Side-chain swaps in a minibinder against archaeal VapC

The starting design was a 65-residue minibinder that laid two helices against a mostly helical surface of the archaeal tRNA(fMet)-specific endonuclease VapC. All structures and outcomes described here were computed, and none was measured.

Target sequence: MKFYFLDTSALVKRYHSEKGTDKIDKIFFEDDRAIVISSISITEMVSALNRKKEDKIISKEDLKIALSKFFHDAIKDFLIIELDGEHIKGSIMLVLKRNIRTLDALQLAVALGLKELKVTFVCADKKLVSVAEKEGLQTINPEL

Starting binder sequence: SDLRWGVVAAAFFEVHSLGGLLDPDVRELPDNLVDALKNDADDETFDRAVADALEGAERYHRENQ

Predicted structure:
Amino acid sequence: MKFYFLDTSALVKRYHSEKGTDKIDKIFFEDDRAIVISSISITEMVSALNRKKEDKIISKEDLKIALSKFFHDAIKDFLIIELDGEHIKGSIMLVLKRNIRTLDALQLAVALGLKELKVTFVCADKKLVSVAEKEGLQTINPEL
Amino acid sequence: SDLRWGVVAAAFFEVHSLGGLLDPDVRELPDNLVDALKNDADDETFDRAVADALEGAERYHRENQ
Repeated sequence: MKFYFLDTSALVKRYHSEKGTDKIDKIFFEDDRAIVISSISITEMVSALNRKKEDKIISKEDLKIALSKFFHDAIKDFLIIELDGEHIKGSIMLVLKRNIRTLDALQLAVALGLKELKVTFVCADKKLVSVAEKEGLQTINPEL
Repeated sequence: SDLRWGVVAAAFFEVHSLGGLLDPDVRELPDNLVDALKNDADDETFDRAVADALEGAERYHRENQ
């Protein structure tokens, strides 16, 4: 089984077609794969899709459809890692060591907790991908 | 209507935290909640779907301790 931790910058491409959607779709359609997100990914996905509606990239109706698809996938398919004290501790160290934003540090800390599963960190943010590689994760940037 | 997505997320996390997603019958309850919101369910229907999801999760948790 192949484990993929999807950062929101990558995951959003499943629910709104944009650059890199084809590579995210390929991951979703792989046999014997696990899609992993964190508990804070729920808020991040709602925020990202709502931003597209506020920016008029999608309609209110499209937002409702996208959110429905996302929540159904979260219920039926995704492995959701709840944040704990070790993730918070790890995120503090990542902020100090790598100078990344709070939410990025929390997400990366969750992914690093799954390192023994050989998780692939899937992310469209070049800086965060670089930090993940320096921390020893395999990475995919769906926009490359 | 948009604020009700926060209630969906809260119900989902409650079911997840109590282990309810491991049982197909309990897992279906938050799915029905998402569908109720997608279909613009009235307040009574939506509130019942929330209550059903939470009650199912609590029953599952109690029975599997």

On binder helix 1, Trp5, Val8 and Ala9 gathered around target Phe71, while Phe12 and Phe13 met target Ile42 and His16 reached target Ile80 and Glu82. Helix 2 ran along target Ser68, His72 and Ile75. Each variant was made from and compared with the reference, the best design up to that point, which at first was the starting design.

The V8G swap underperformed in silico. Binder Val8 had rested against target Phe71, and the variant could not be placed reliably. Glycine removes that nonpolar surface and tends to destabilize helices, either of which could explain the loss.

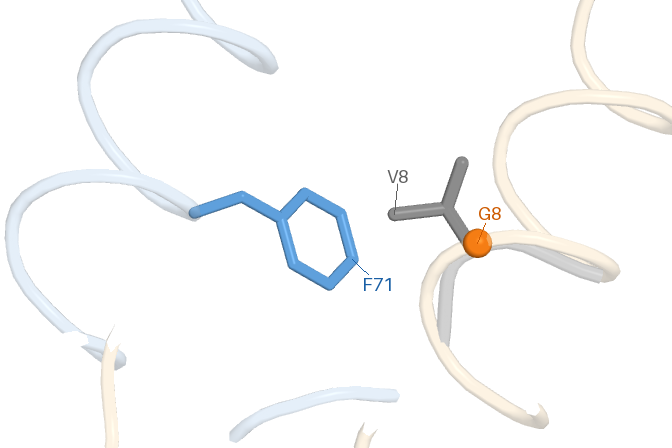
V8G overlaid on the reference pose beside target Phe71, with the old side chain gray, the new residue orange and target residues blue. The close-ups each come from a single predicted structure, whose polar contacts are dashed; the text goes by what most predictions agree on, which may be fewer bonds.

Together, H16L and S17V were predicted to be harmful. Binder His16 had hydrogen-bonded to target Glu82 and the backbone of target Ile80, whereas Ser17 only grazed Glu82. No dependable pose emerged. Leucine cannot form those bonds, which is a plausible cause, although neither swap was tried alone.

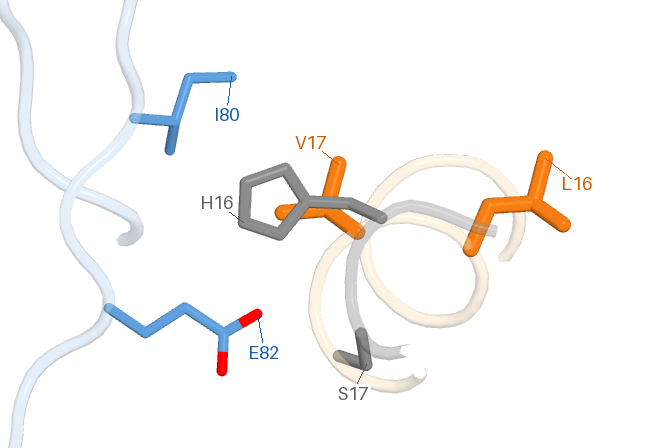
H16L and S17V overlaid on the reference pose near target Ile80 and Glu82.

In helix 2, R27L underperformed the reference in silico. Binder Arg27 had leaned on target Ile75, and the new contacts were uncertain. Although leucine suits a nonpolar partner, it may lack arginine's reach.

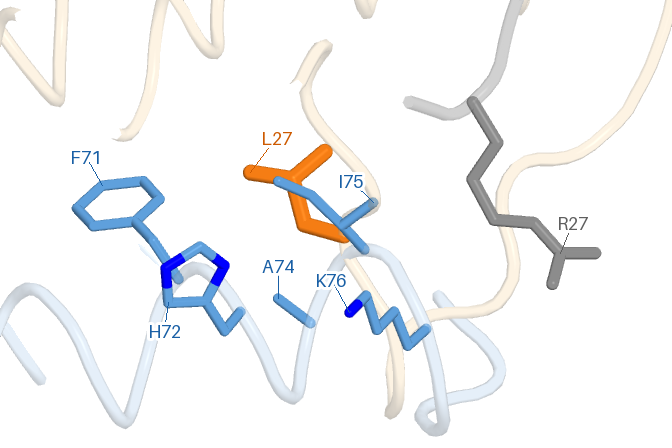
R27L laid onto the reference pose, with target Ala74, Ile75 and Lys76.

The loop swap L21S was predicted to do harm. Binder Leu21 had only brushed target Ile75, yet the serine variant had no well-defined placement. So light a contact does not readily explain the result.

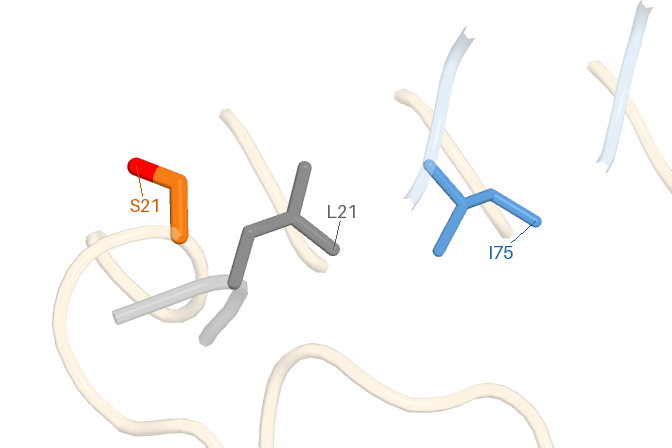
L21S superimposed on the reference pose next to target Ile75.

Near the binder's N terminus, D2Y underperformed in silico. Asp2 had made marginal contact with target Lys60, and the variant's position was unresolved. Losing a negative charge near lysine may have mattered, but the contacts offer little evidence.

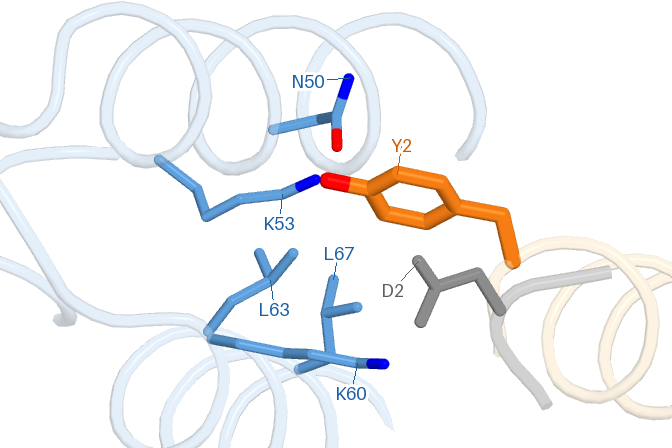
D2Y overlaid on the reference pose among target Lys53, Lys60 and Leu63.

For F12T, the predicted effect was harmful. Binder Phe12 had filled a hydrophobic patch formed by target Ile42, Ala74, Ile75 and Ile80. The variant gave no trustworthy pose, possibly because threonine is too short and polar to span that patch.

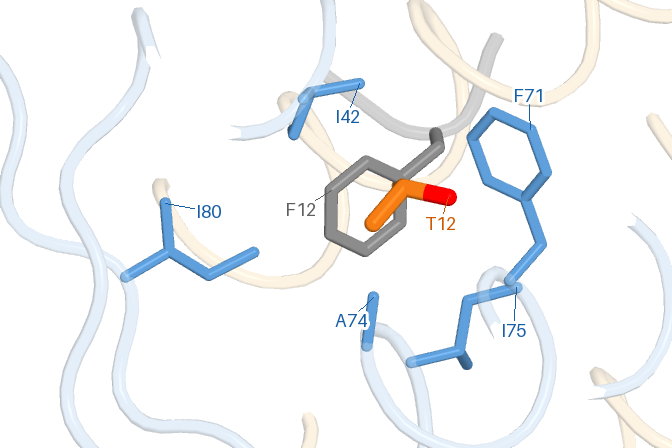
F12T with target Ile42, Phe71, Ala74, Ile75 and Ile80.

The F13Q variant underperformed in silico. Binder Phe13 had lain against target Ser39 and Ile42, and glutamine's contacts could not be established. A polar amide may be poorly suited to a site beside isoleucine.

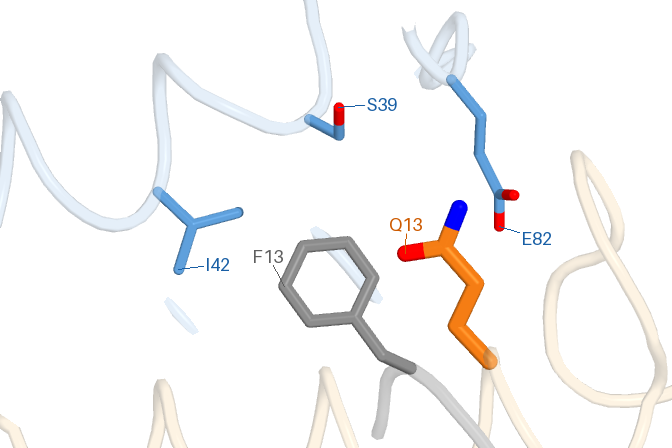
F13Q laid onto the reference pose near target Ser39, Ile42 and Glu82.

D31W was predicted to be a harmful swap. From helix 2, binder Asp31 had formed a hydrogen bond with target His72 and a salt bridge with target Lys76. The variant lacked a reliable pose, and the bulky, rigid indole may have been hard to accommodate at this partly polar site.

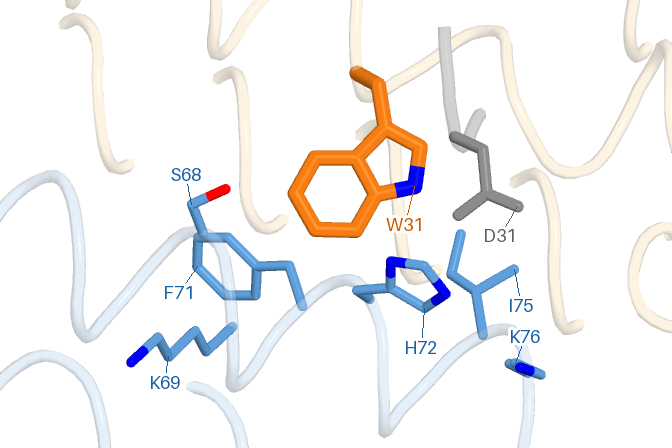
D31W with target residues including His72, Ile75 and Lys76.

Combining W5Y with F13N gave a variant that underperformed in silico. Binder Trp5 had covered target Lys64, Leu67, Ser68 and Phe71, while Phe13 had met target Ser39 and Ile42. No clear arrangement replaced these contacts. Both swaps reduced nonpolar surface on helix 1, and this variant could not separate their effects.

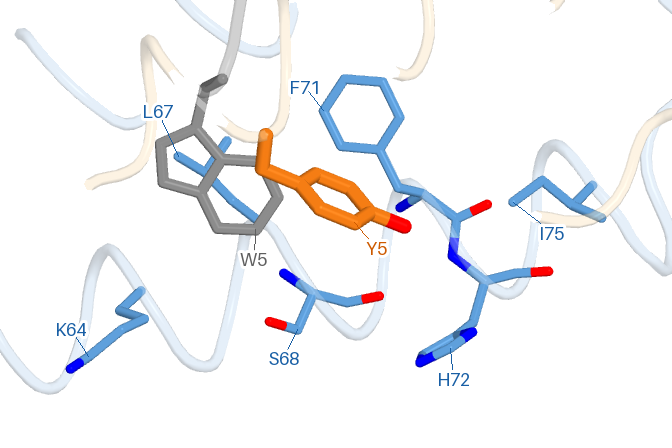
W5Y from the double variant, overlaid on the reference pose near target Lys64, Leu67, Ser68 and Phe71.

The prediction for D35V was harmful. Binder Asp35 had hydrogen-bonded to target His72, and the variant's placement was uncertain. Valine cannot make that side-chain bond and is a relatively poor helix former, so either property may have contributed.

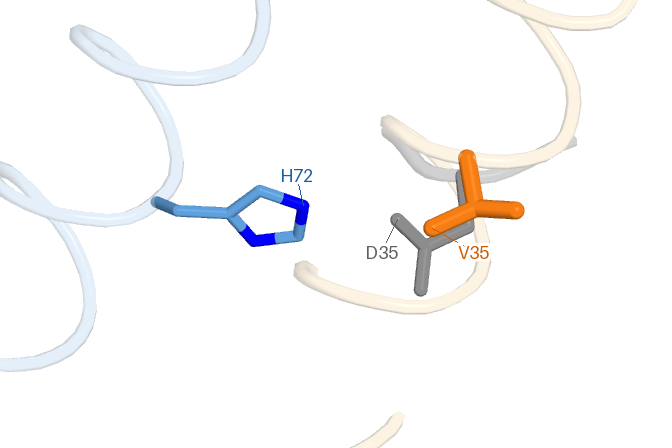
D35V superimposed on the reference pose beside target His72.

On its own, W5Y underperformed in silico. The variant yielded no dependable complex, so this swap was enough to impair the design without F13N. Tyrosine is still aromatic, but its smaller ring probably covers less of the target helix between Lys64 and Phe71 than binder Trp5 did.

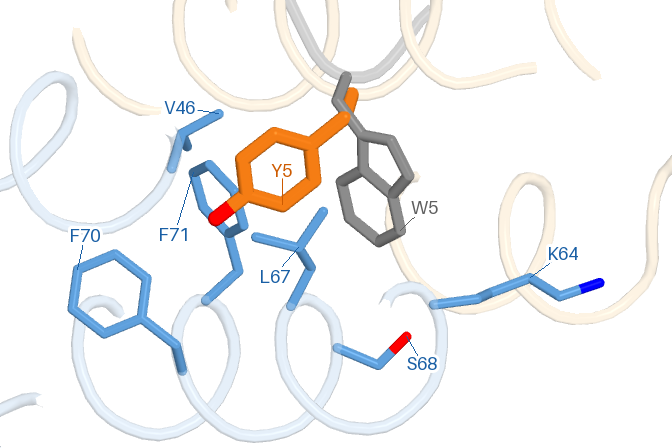
W5Y alone, laid onto the reference pose with target Lys64, Leu67, Ser68 and Phe71.

The charge reversal R27E was predicted to be harmful. Binder Arg27 had contacted target Ile75, and no secure pose was found with glutamate. Target Asp77 might repel the new charge. Since leucine also fell short, arginine's length or positive charge seemed to matter.

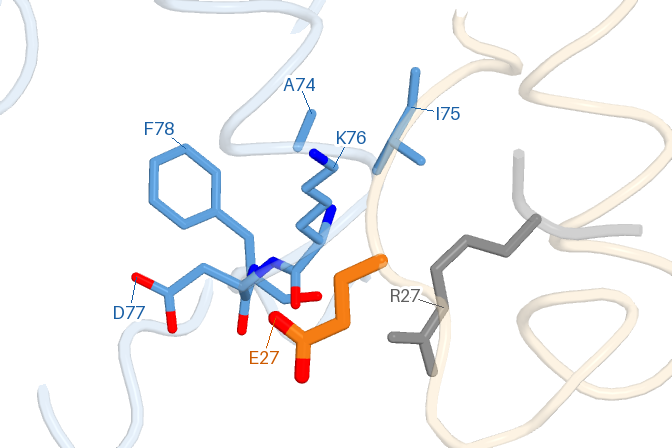
R27E overlaid on the reference pose near target Ile75, Lys76 and Asp77.

F13L outperformed the starting design by a large margin in silico and became the reference. Where binder Phe13 had pressed against target Ser39 and Ile42, Leu13 only skimmed target Ile42 and Glu82, so its direct contacts do not explain the gain. Given the result with glutamine, one inference is that a smaller side chain that remains nonpolar lets the rest of helix 1 seat better.

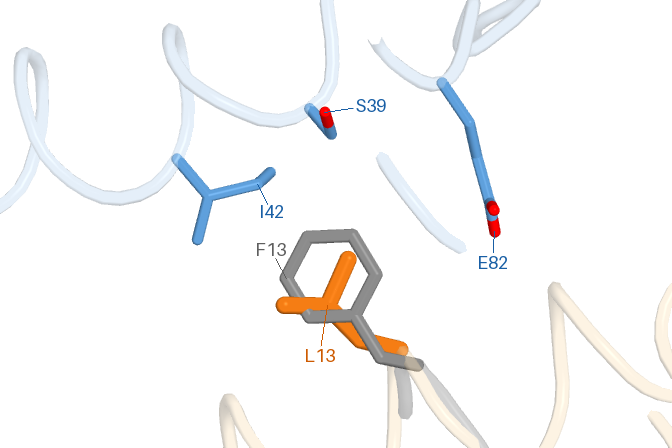
F13L with target Ser39, Ile42 and Glu82.

Added to the Leu13 reference, A9L and D40E were predicted to be strongly harmful. Binder Ala9 had sat against target Phe71, and loop residue Asp40 had formed a salt bridge with target Lys64. The variant could not be positioned with any certainty. Leucine may have crowded Phe71, while glutamate kept the charge but lengthened the side chain. Neither swap was isolated.

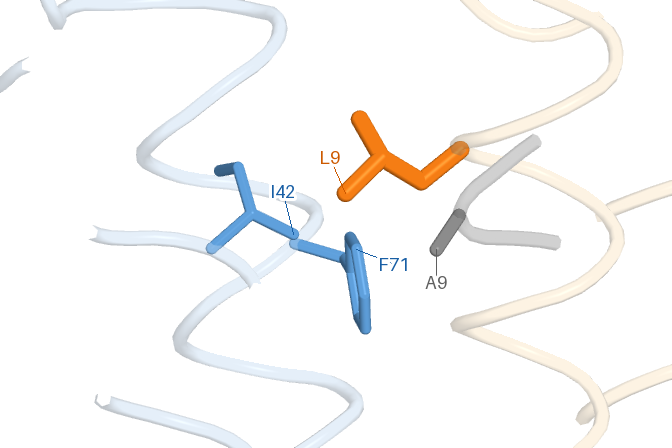
A9L from the double variant, overlaid on the reference pose beside target Ile42 and Phe71.

W5H underperformed the reference by a wide margin in silico. Binder Trp5's broad contact with target Lys64, Leu67, Ser68 and Phe71 gave way to an ill-defined pose. Histidine, like tyrosine, is smaller and more polar than tryptophan, which supports a preference for the large indole surface here.

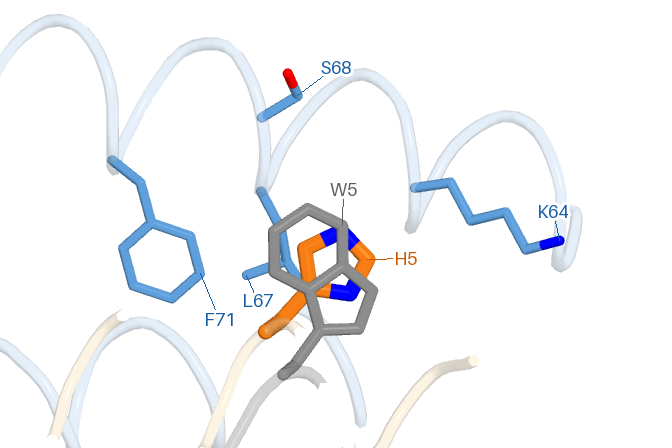
W5H with target Lys64, Leu67, Ser68 and Phe71.

The pair D31R and L37A was predicted to be helpful, and both swaps joined F13L in the reference. In the Leu13 design, binder Asp31 had hydrogen-bonded to target His72 and rested against His72 and Ile75, without its original salt bridge. Arg31 kept the packing but lost the hydrogen bond, and Ala37, like Leu37, hardly reached target Lys64. Elsewhere, binder Leu13 settled against target Ile42, and binder Val34 lost contact with target His72. A flexible arginine may fit where tryptophan did not, or alanine may have let the helices adjust, but neither swap can be credited alone.

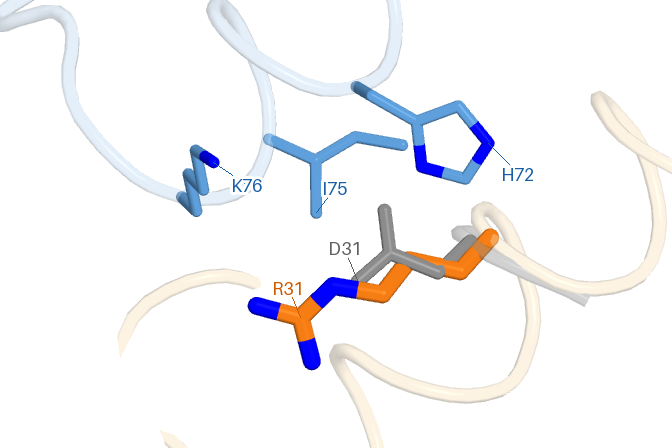
D31R with target His72, Ile75 and Lys76.

With P30M, the design outperformed the reference in silico, and the swap was carried forward. Binder residue 30 lay against target Ile75 both before and after. Methionine may mold itself better to that nonpolar side chain, or removing proline may favor helix 2. The unchanged contact does not distinguish these explanations.

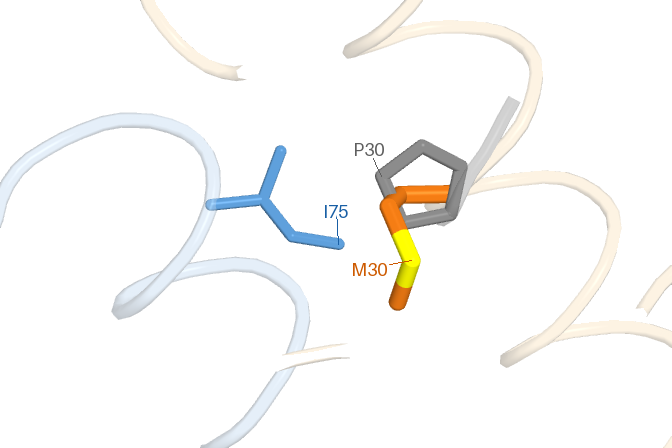
P30M beside target Ile75.

V34L was predicted to be harmful and was not kept. Binder Val34 had touched target Ser68 and Phe71, whereas Leu34 met Phe71, His72 and Ile75. Binder Arg31 lost its packing against target Ile75, and binder Asp35 its hydrogen bond to target His72, although binder Asp2 gained a salt bridge with target Lys53. The larger side chain apparently made its new contacts at its neighbors' expense.

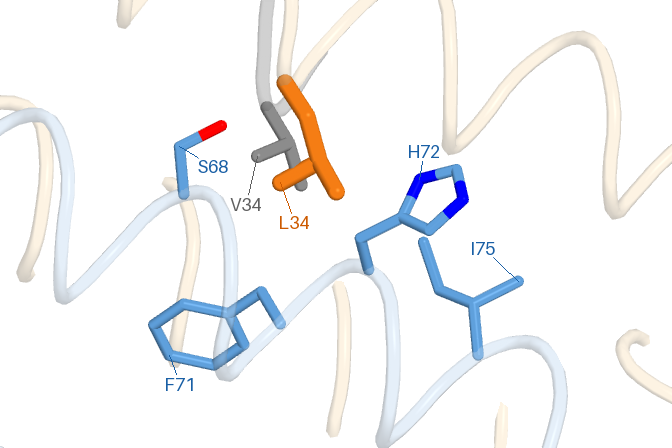
V34L with target Ser68, Phe71, His72 and Ile75.

The best design overall carried F13L, P30M, D31R and L37A. It far outperformed the starting design in silico, and its interface was predicted with confidence.

Final binder sequence: SDLRWGVVAAAFLEVHSLGGLLDPDVRELMRNLVDAAKNDADDETFDRAVADALEGAERYHRENQ

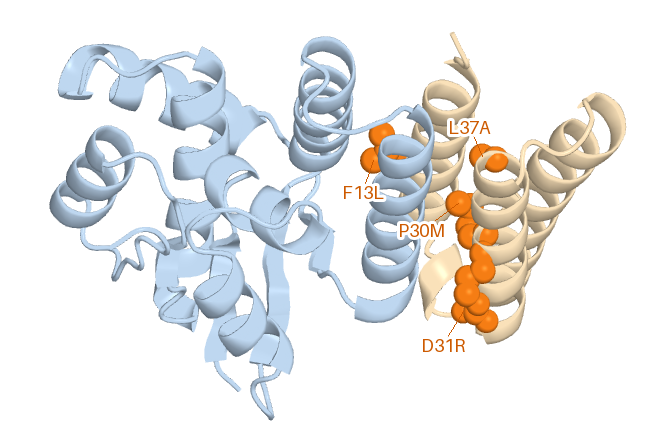
The final complex, with the target pale blue, the binder pale orange and the side chains that differ from the start shown as orange spheres.

Against this VapC surface, the predictions favor a binder that covers target Phe71 and Ile75 with closely fitted side chains. On binder helix 1, that means tryptophan at position 5, small nonpolar residues at 8 and 9, phenylalanine at 12, and a histidine at 16 that can hydrogen-bond to target Glu82 and the Ile80 backbone. Position 13, at the margin of the interface, is best served by leucine among the residues tried. On helix 2, the predictions favor long, flexible side chains around target Ile75, namely Arg27, Met30 and Arg31, the last tested only alongside Ala37. They also favor keeping binder Leu21 near that patch, a compact Val34 over target Phe71, and Asp35 bonded to target His72. They argue against smaller or more polar residues at binder positions 5, 8, 12 and 21, an amide at 13, leucine or glutamate at 27, a bulky aromatic at 31, and extra bulk at 34 and possibly 9.